Biochemist: The target is the AMP-activated protein kinase glycogen-binding domain-containing protein from Victivallales.

Target sequence: MRRRIMAGKNMTKTNRPIRRRVTFLLEDEPGKVVAVAGSFNDWLPDKQLVDKNGDGIYTGTMMLEPGVYEYKFVINGEWKIDERNPNFVPNDIGSLNSVLELESK

Starting nanobody: EVQLVESGGGLVQPGRSLTLSCAASGFTVDDYNMGWYRQAPGKQRELVAAIAGGIIYYADSVKGRFTISRDNAKNSIYLQMNSLRPEDTALYYCAAQERKGRSLSTYWGQGTQVTVSS

Computed backbone of the complex, before any changes:
Amino acid sequence: MRRRIMAGKNMTKTNRPIRRRVTFLLEDEPGKVVAVAGSFNDWLPDKQLVDKNGDGIYTGTMMLEPGVYEYKFVINGEWKIDERNPNFVPNDIGSLNSVLELESK
Amino acid sequence: EVQLVESGGGLVQPGRSLTLSCAASGFTVDDYNMGWYRQAPGKQRELVAAIAGGIIYYADSVKGRFTISRDNAKNSIYLQMNSLRPEDTALYYCAAQERKGRSLSTYWGQGTQVTVSS
């Protein structure tokens, strides 16, 4: 099964910048505990990705303001780059972070 | 203009080695985040190895078998692939990321085919 999901699209109007719906997707084995941590949540792995169908496709959605974010997946406690995302940068601890760029509408 | 030209692909037997090359023009490879990606039939493109500044990354499936390197004098990156397996069969792409202020732009080569078969 091959699915692509990069980012969601939101049409929300407020007095603040319009937030964008973002979907994170990881393909892995079923039965793992998966979270995403990044500049958007102070690098705390508190946003769980869920394998709703038990087929190893983990997804989770958040609302983020436009900007540039860095993140990693945390898979059974192991921190990993998003290998499906071609954008990455070096970090200060000798590894890489994935990069999510959300443009304004 | 940024250009990336991959070479070195071919048909090899399992257990053998290949070296892929990616010659770059229009930028200096030391200034960009560089990576090798592969796409097998029916699968999504996946990162195989990357070199960014002084940091090197390998996917778990290739650790200990593949080595990425950078040669600034030839403005090129390489992927040394040892102990090749049939599951390494894929179209291999070189990629370069340019930092434009706070944004990243990714440039892709055309790819070079690696086929590992008896």

Structural biologist: Every structure and outcome here comes from a computed prediction of the interface, with nothing measured in a lab.

Biochemist: Numbering sequentially along each chain, the first step swaps binder residues in CDR2: p.Ala52Phe/p.Ile55Phe/p.Tyr57Arg. What happens?

Structural biologist: Predicted affinity falls sharply, so the starting design remains our template. Originally, Ala52 touches target Pro90, Ile55 covers target Pro90, Gly94, Ser95 and Leu96, and Tyr57 lies against target Ile81, Glu83 and Leu96, hydrogen-bonding to the glutamate. Afterward, the binder cannot be placed reliably. The phenylalanines may crowd a close fit, but no swap is isolated.

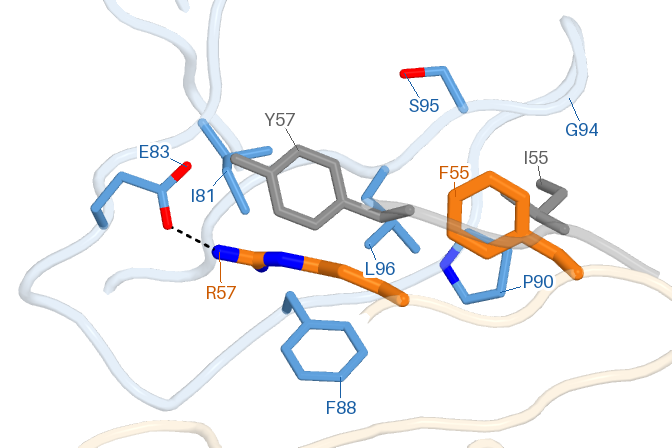
The swaps p.Tyr57Arg/p.Ile55Phe near target Glu83, Pro90 and Leu96, with old side chains gray, new ones orange and target residues blue. Dashes in these pictures mark polar contacts in a single prediction; the text counts only contacts that most of the models share.

Biochemist: What about p.Asn33Lys/p.Ile55Thr/p.Ser103Lys?

Structural biologist: That is expected to be a much weaker binder, and the template stays. In the template, Asn33 in CDR1 hydrogen-bonds to the backbone of target Phe88, and Ser103 in CDR3 to target Glu101. Long lysines may fit these sites poorly, while threonine offers less nonpolar surface than isoleucine. The new pose is too uncertain to check.

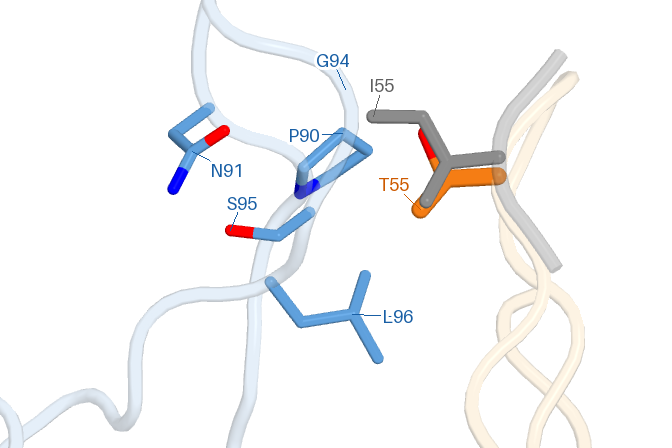
The swap p.Ile55Thr beside target Pro90, Gly94 and Leu96.

Biochemist: And p.Ile55Thr/p.Arg102Leu/p.Leu104Lys?

Structural biologist: Predicted affinity falls, so none is kept. In the template's CDR3, Arg102 only grazes target Val68, but Leu104 rests against target Asn87, Val89 and Val99. Lysine would bring charge to a largely nonpolar patch, and Thr55 may also cost something. There is no dependable pose to show new contacts.

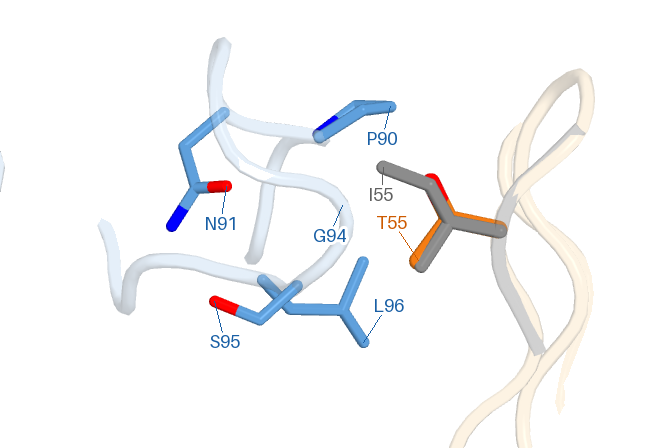
The swap p.Ile55Thr with target Pro90, Asn91, Ser95 and Leu96.

Biochemist: What does p.Ala52Val do alone?

Structural biologist: It gives a weaker predicted binder, so alanine stays. Its methyl group meets target Pro90, whereas with valine the binding arrangement becomes uncertain. I infer that there is little room for a branched side chain.

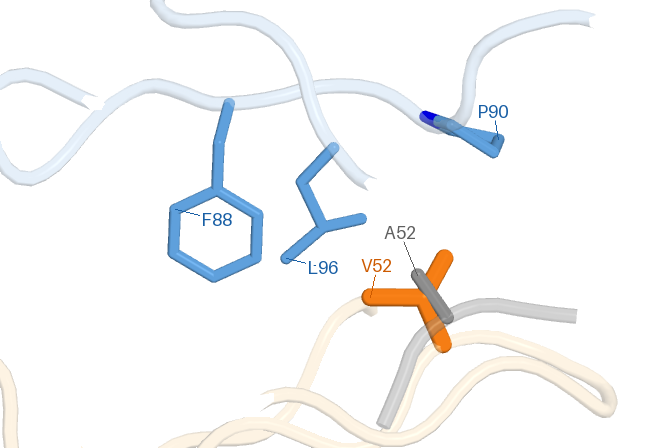
The swap p.Ala52Val near target Phe88, Pro90 and Leu96.

Biochemist: In CDR3, how does p.Gln97Asn/p.Leu104Ile/p.Thr106Asn fare?

Structural biologist: Predicted affinity rises, and this becomes the template. The shorter Asn97 keeps glutamine's hydrogen bond to the backbone of target Pro86, giving up contacts with target Asn87 and Phe88. Ile104 still touches target Asn87 and Val99 but trades target Val89 for Glu101, to which its backbone hydrogen-bonds. Asn106, like threonine, bonds to target Asn87.

Elsewhere, binder Arg99 gains a salt bridge to target Glu70, and binder Ser103 loses its bond to target Glu101. The loop seems to settle differently, and the credit belongs to the swaps together.

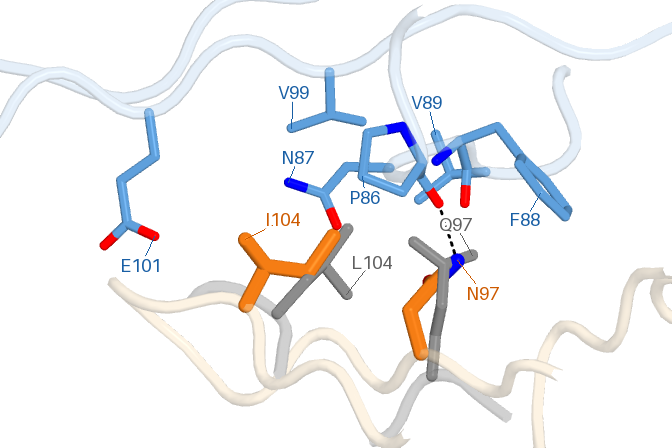
The swaps p.Leu104Ile/p.Gln97Asn with target Pro86, Asn87, Val99 and Glu101.

Biochemist: What follows from p.Ser103Arg/p.Ile104His?

Structural biologist: A steep fall in predicted affinity, leaving the template unchanged. Ser103 only brushes target Glu101, while Ile104 sits against target Asn87, Val99 and Glu101. A polar ring may replace isoleucine poorly, or the neighboring arginine may interfere, but no trustworthy pose emerges.

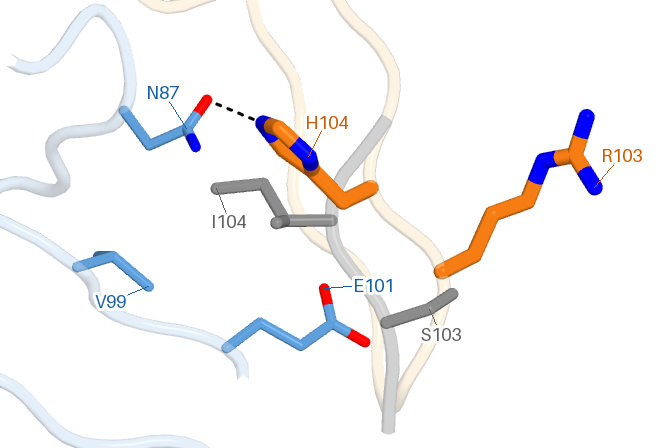
The swaps p.Ile104His/p.Ser103Arg near target Asn87, Val99 and Glu101.

Biochemist: And p.Asn106Tyr?

Structural biologist: It is expected to bind more weakly, so asparagine stays. Tyrosine still touches target Asn87 but loses the hydrogen bond, and binder Asn97 shifts its bond from the backbone of target Pro86 to that of Phe88. A small polar partner seems to suit the target's amide better.

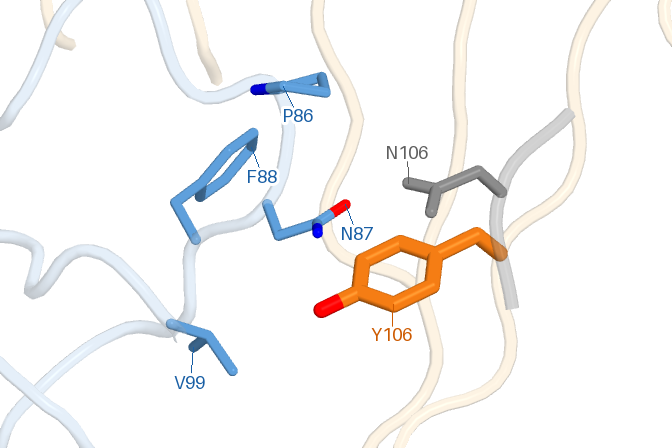
The swap p.Asn106Tyr beside target Pro86, Asn87 and Phe88.

Biochemist: Back in CDR2, what about p.Ile55Tyr?

Structural biologist: Predicted affinity drops, and the template keeps isoleucine. Tyrosine reaches target Gly94 and Leu96 but loses target Pro90 and Ser95. A flat ring probably follows this surface less closely than a compact, branched chain.

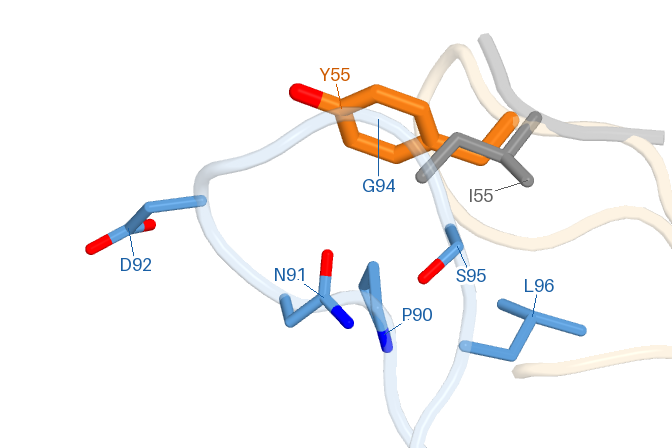
The swap p.Ile55Tyr with target Pro90, Gly94, Ser95 and Leu96.

Biochemist: How does p.Met34Ala/p.Ile55Leu compare with the template?

Structural biologist: It is a weaker binder in the prediction and is set aside. The contacts don't explain why: leucine touches the same target residues as isoleucine, and CDR1 position 34 hardly reaches target Phe88 either way. Leucine's shape could matter, or losing methionine could loosen the nanobody's core.

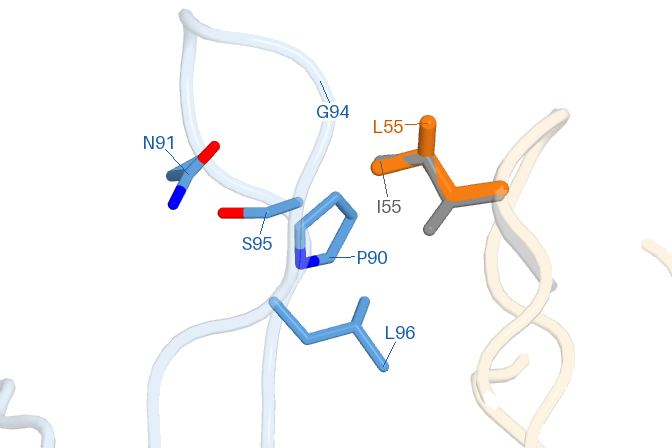
The swap p.Ile55Leu near target Pro90, Gly94, Ser95 and Leu96.

Biochemist: What happens with p.Asn97Phe?

Structural biologist: Modelled affinity falls, so Asn97 stays. Phenylalanine lies against target Pro86 and Phe88, but its ring cannot supply asparagine's hydrogen bond to the target backbone. That bond appears worth more here than added nonpolar contact.

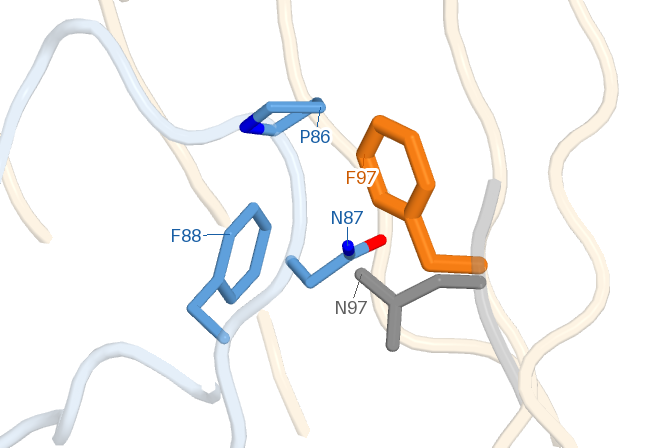
The swap p.Asn97Phe beside target Pro86, Asn87 and Phe88.

Biochemist: And the step p.Ala52Arg/p.Tyr57Leu/p.Asn106His?

Structural biologist: Expect a far weaker binder, with nothing carried forward. Its placement is unresolved, but arginine may crowd target Pro90, leucine cannot make tyrosine's hydrogen bond to target Glu83, and histidine may disturb the bond to target Asn87. Any of these could contribute.

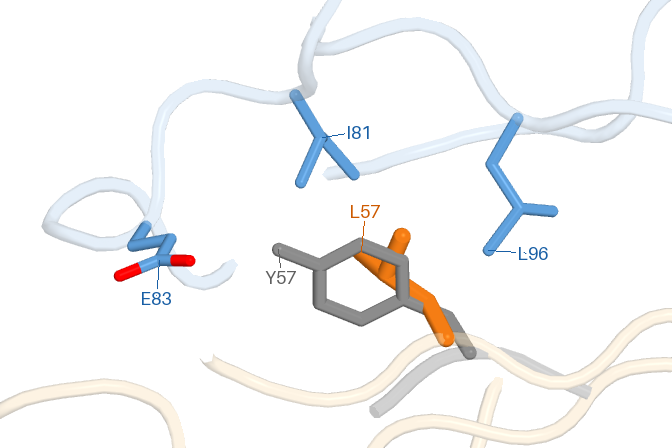
The swap p.Tyr57Leu with target Ile81, Glu83 and Leu96.

Biochemist: What does p.Arg99Val do in CDR3?

Structural biologist: It raises predicted affinity and joins the template. The salt bridge to target Glu70 goes, but the new valine keeps contact with target Val89 and also meets the target's own Val99. Binder Ile104 loses target Val99, while binder Arg102 settles against target Val68. A small hydrophobic group plausibly suits these valines well enough to outweigh the lost charge pair.

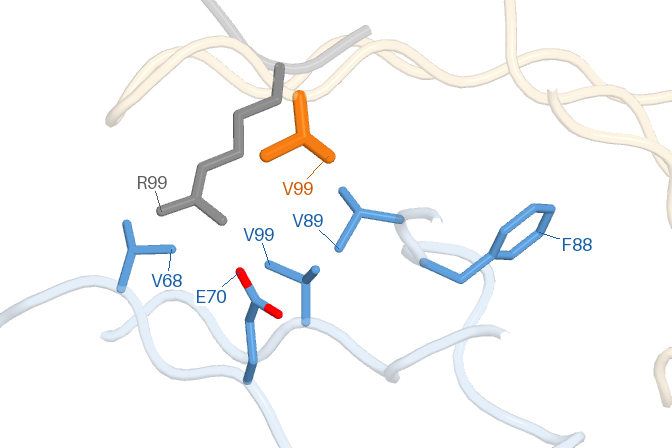
The swap p.Arg99Val near target Val68, Glu70, Val89 and Val99.

Biochemist: How about p.Gly101Trp/p.Ile104Gln?

Structural biologist: Predicted affinity falls a long way, and both are dropped. Gly101 skims target Val68 and Ile104 touches target Asn87 and Glu101, but neither replacement holds a consistent contact. Binder Gln44 gains a hydrogen bond to target Arg84, evidently too little to compensate. Losing glycine's flexibility or isoleucine's nonpolar shape may unseat the loop.

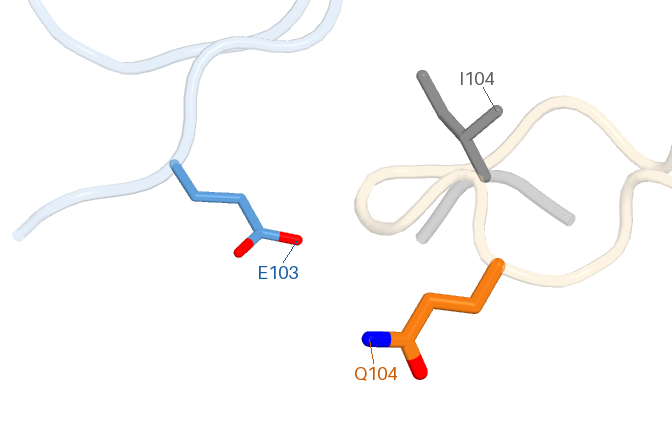
The swap p.Ile104Gln, with the old binder laid onto the new pose and target Glu103 drawn.

Biochemist: And p.Ala59Lys/p.Glu98Arg?

Structural biologist: This is expected to be a stronger binder, so both enter the template. In CDR2, Ala59 scarcely reaches target Glu83, whereas the longer, positive lysine forms a salt bridge with it. CDR3 position 98 has no lasting target contact before or after. The bridge is a likely explanation, though the swaps' effects are not separated.

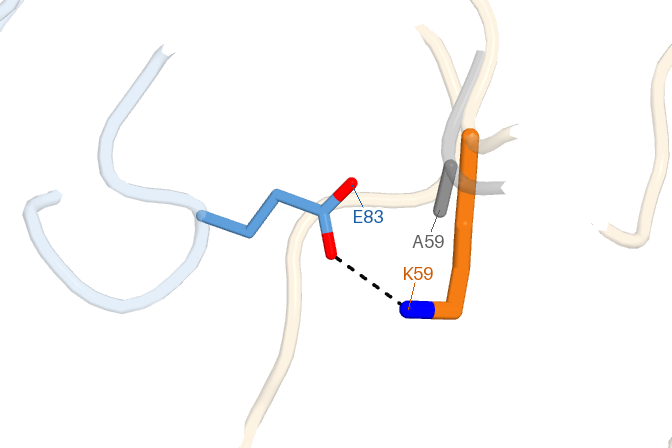
The swap p.Ala59Lys beside target Glu83.

Biochemist: What comes of p.Ala50Val in CDR2?

Structural biologist: Predicted affinity declines, and alanine stays. Either residue touches target Phe88. With valine, binder Asn97 gains a hydrogen bond to target Asn87 and binder Glu46 is no longer near the like-charged target Glu83, but binder Tyr57 loses target Leu96 and binder Gln44 loses target Arg84. The extra bulk may nudge the surfaces apart.

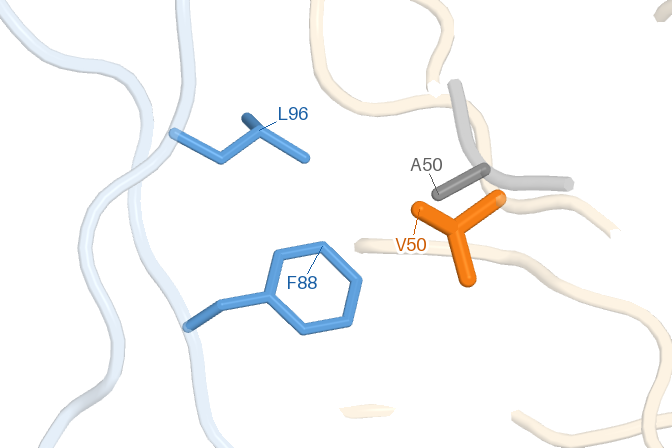
The swap p.Ala50Val with target Phe88 and Leu96.

Biochemist: What about p.Tyr57Thr/p.Asn97Asp/p.Arg102Lys?

Structural biologist: The prediction is a much weaker binder, so the template holds. Thr57 keeps target Leu96 but loses target Ile81 and Glu83, including the hydrogen bond. Asn97 bonds to the backbone of both target Pro86 and Phe88 in this template, while aspartate, lacking a side-chain donor, keeps only the latter. Lys102 preserves contact with target Val68, and binder Ala52 gains target Phe88. The losses at 57 and 97 are plausible causes.

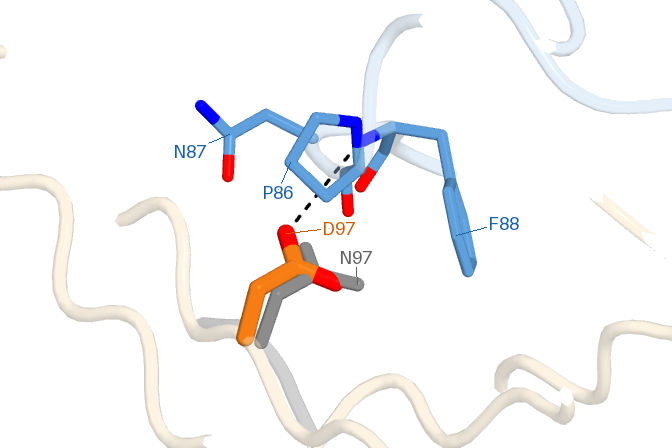
The swap p.Asn97Asp near target Pro86, Asn87 and Phe88.

Biochemist: Which design comes out best overall?

Structural biologist: The one carrying p.Ala59Lys/p.Gln97Asn/p.Glu98Arg/p.Arg99Val/p.Leu104Ile/p.Thr106Asn. It is expected to be a far stronger binder than the start, and its interface is predicted confidently.

Final sequence: EVQLVESGGGLVQPGRSLTLSCAASGFTVDDYNMGWYRQAPGKQRELVAAIAGGIIYYKDSVKGRFTISRDNAKNSIYLQMNSLRPEDTALYYCAANRVKGRSISNYWGQGTQVTVSS

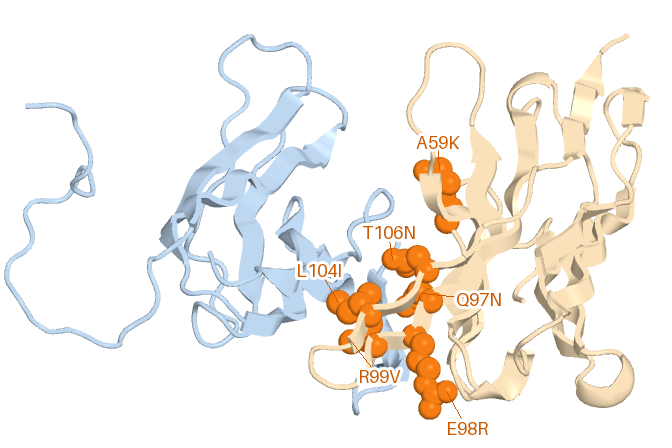
The whole final complex, with the target pale blue, the binder pale orange and side chains that differ from the start as orange spheres.

Biochemist: So what does this target want from a binder?

Structural biologist: The predictions favor a close fit along target Pro86 to Pro90. Compact amides supply hydrogen bonds there: binder Asn33 and Asn97 to the target backbone, and binder Asn106 to target Asn87. Framework Tyr37 and Trp108 meet target Pro86, and small alanines at binder 50 and 52 accommodate target Phe88 and Pro90.

Around that stretch, they favor branched hydrophobic residues at binder 55, 99 and 104, and tyrosine at 57 to span target Ile81, Glu83 and Leu96. Binder Lys59 and Asp60 offer complementary charges to target Glu83 and Lys80.

They disfavor enlarging either alanine or putting aromatic rings at binder 55, 97 or 106. Replacing Tyr57, or making position 104 polar or charged, also looks unfavorable, though that evidence comes only from combined swaps.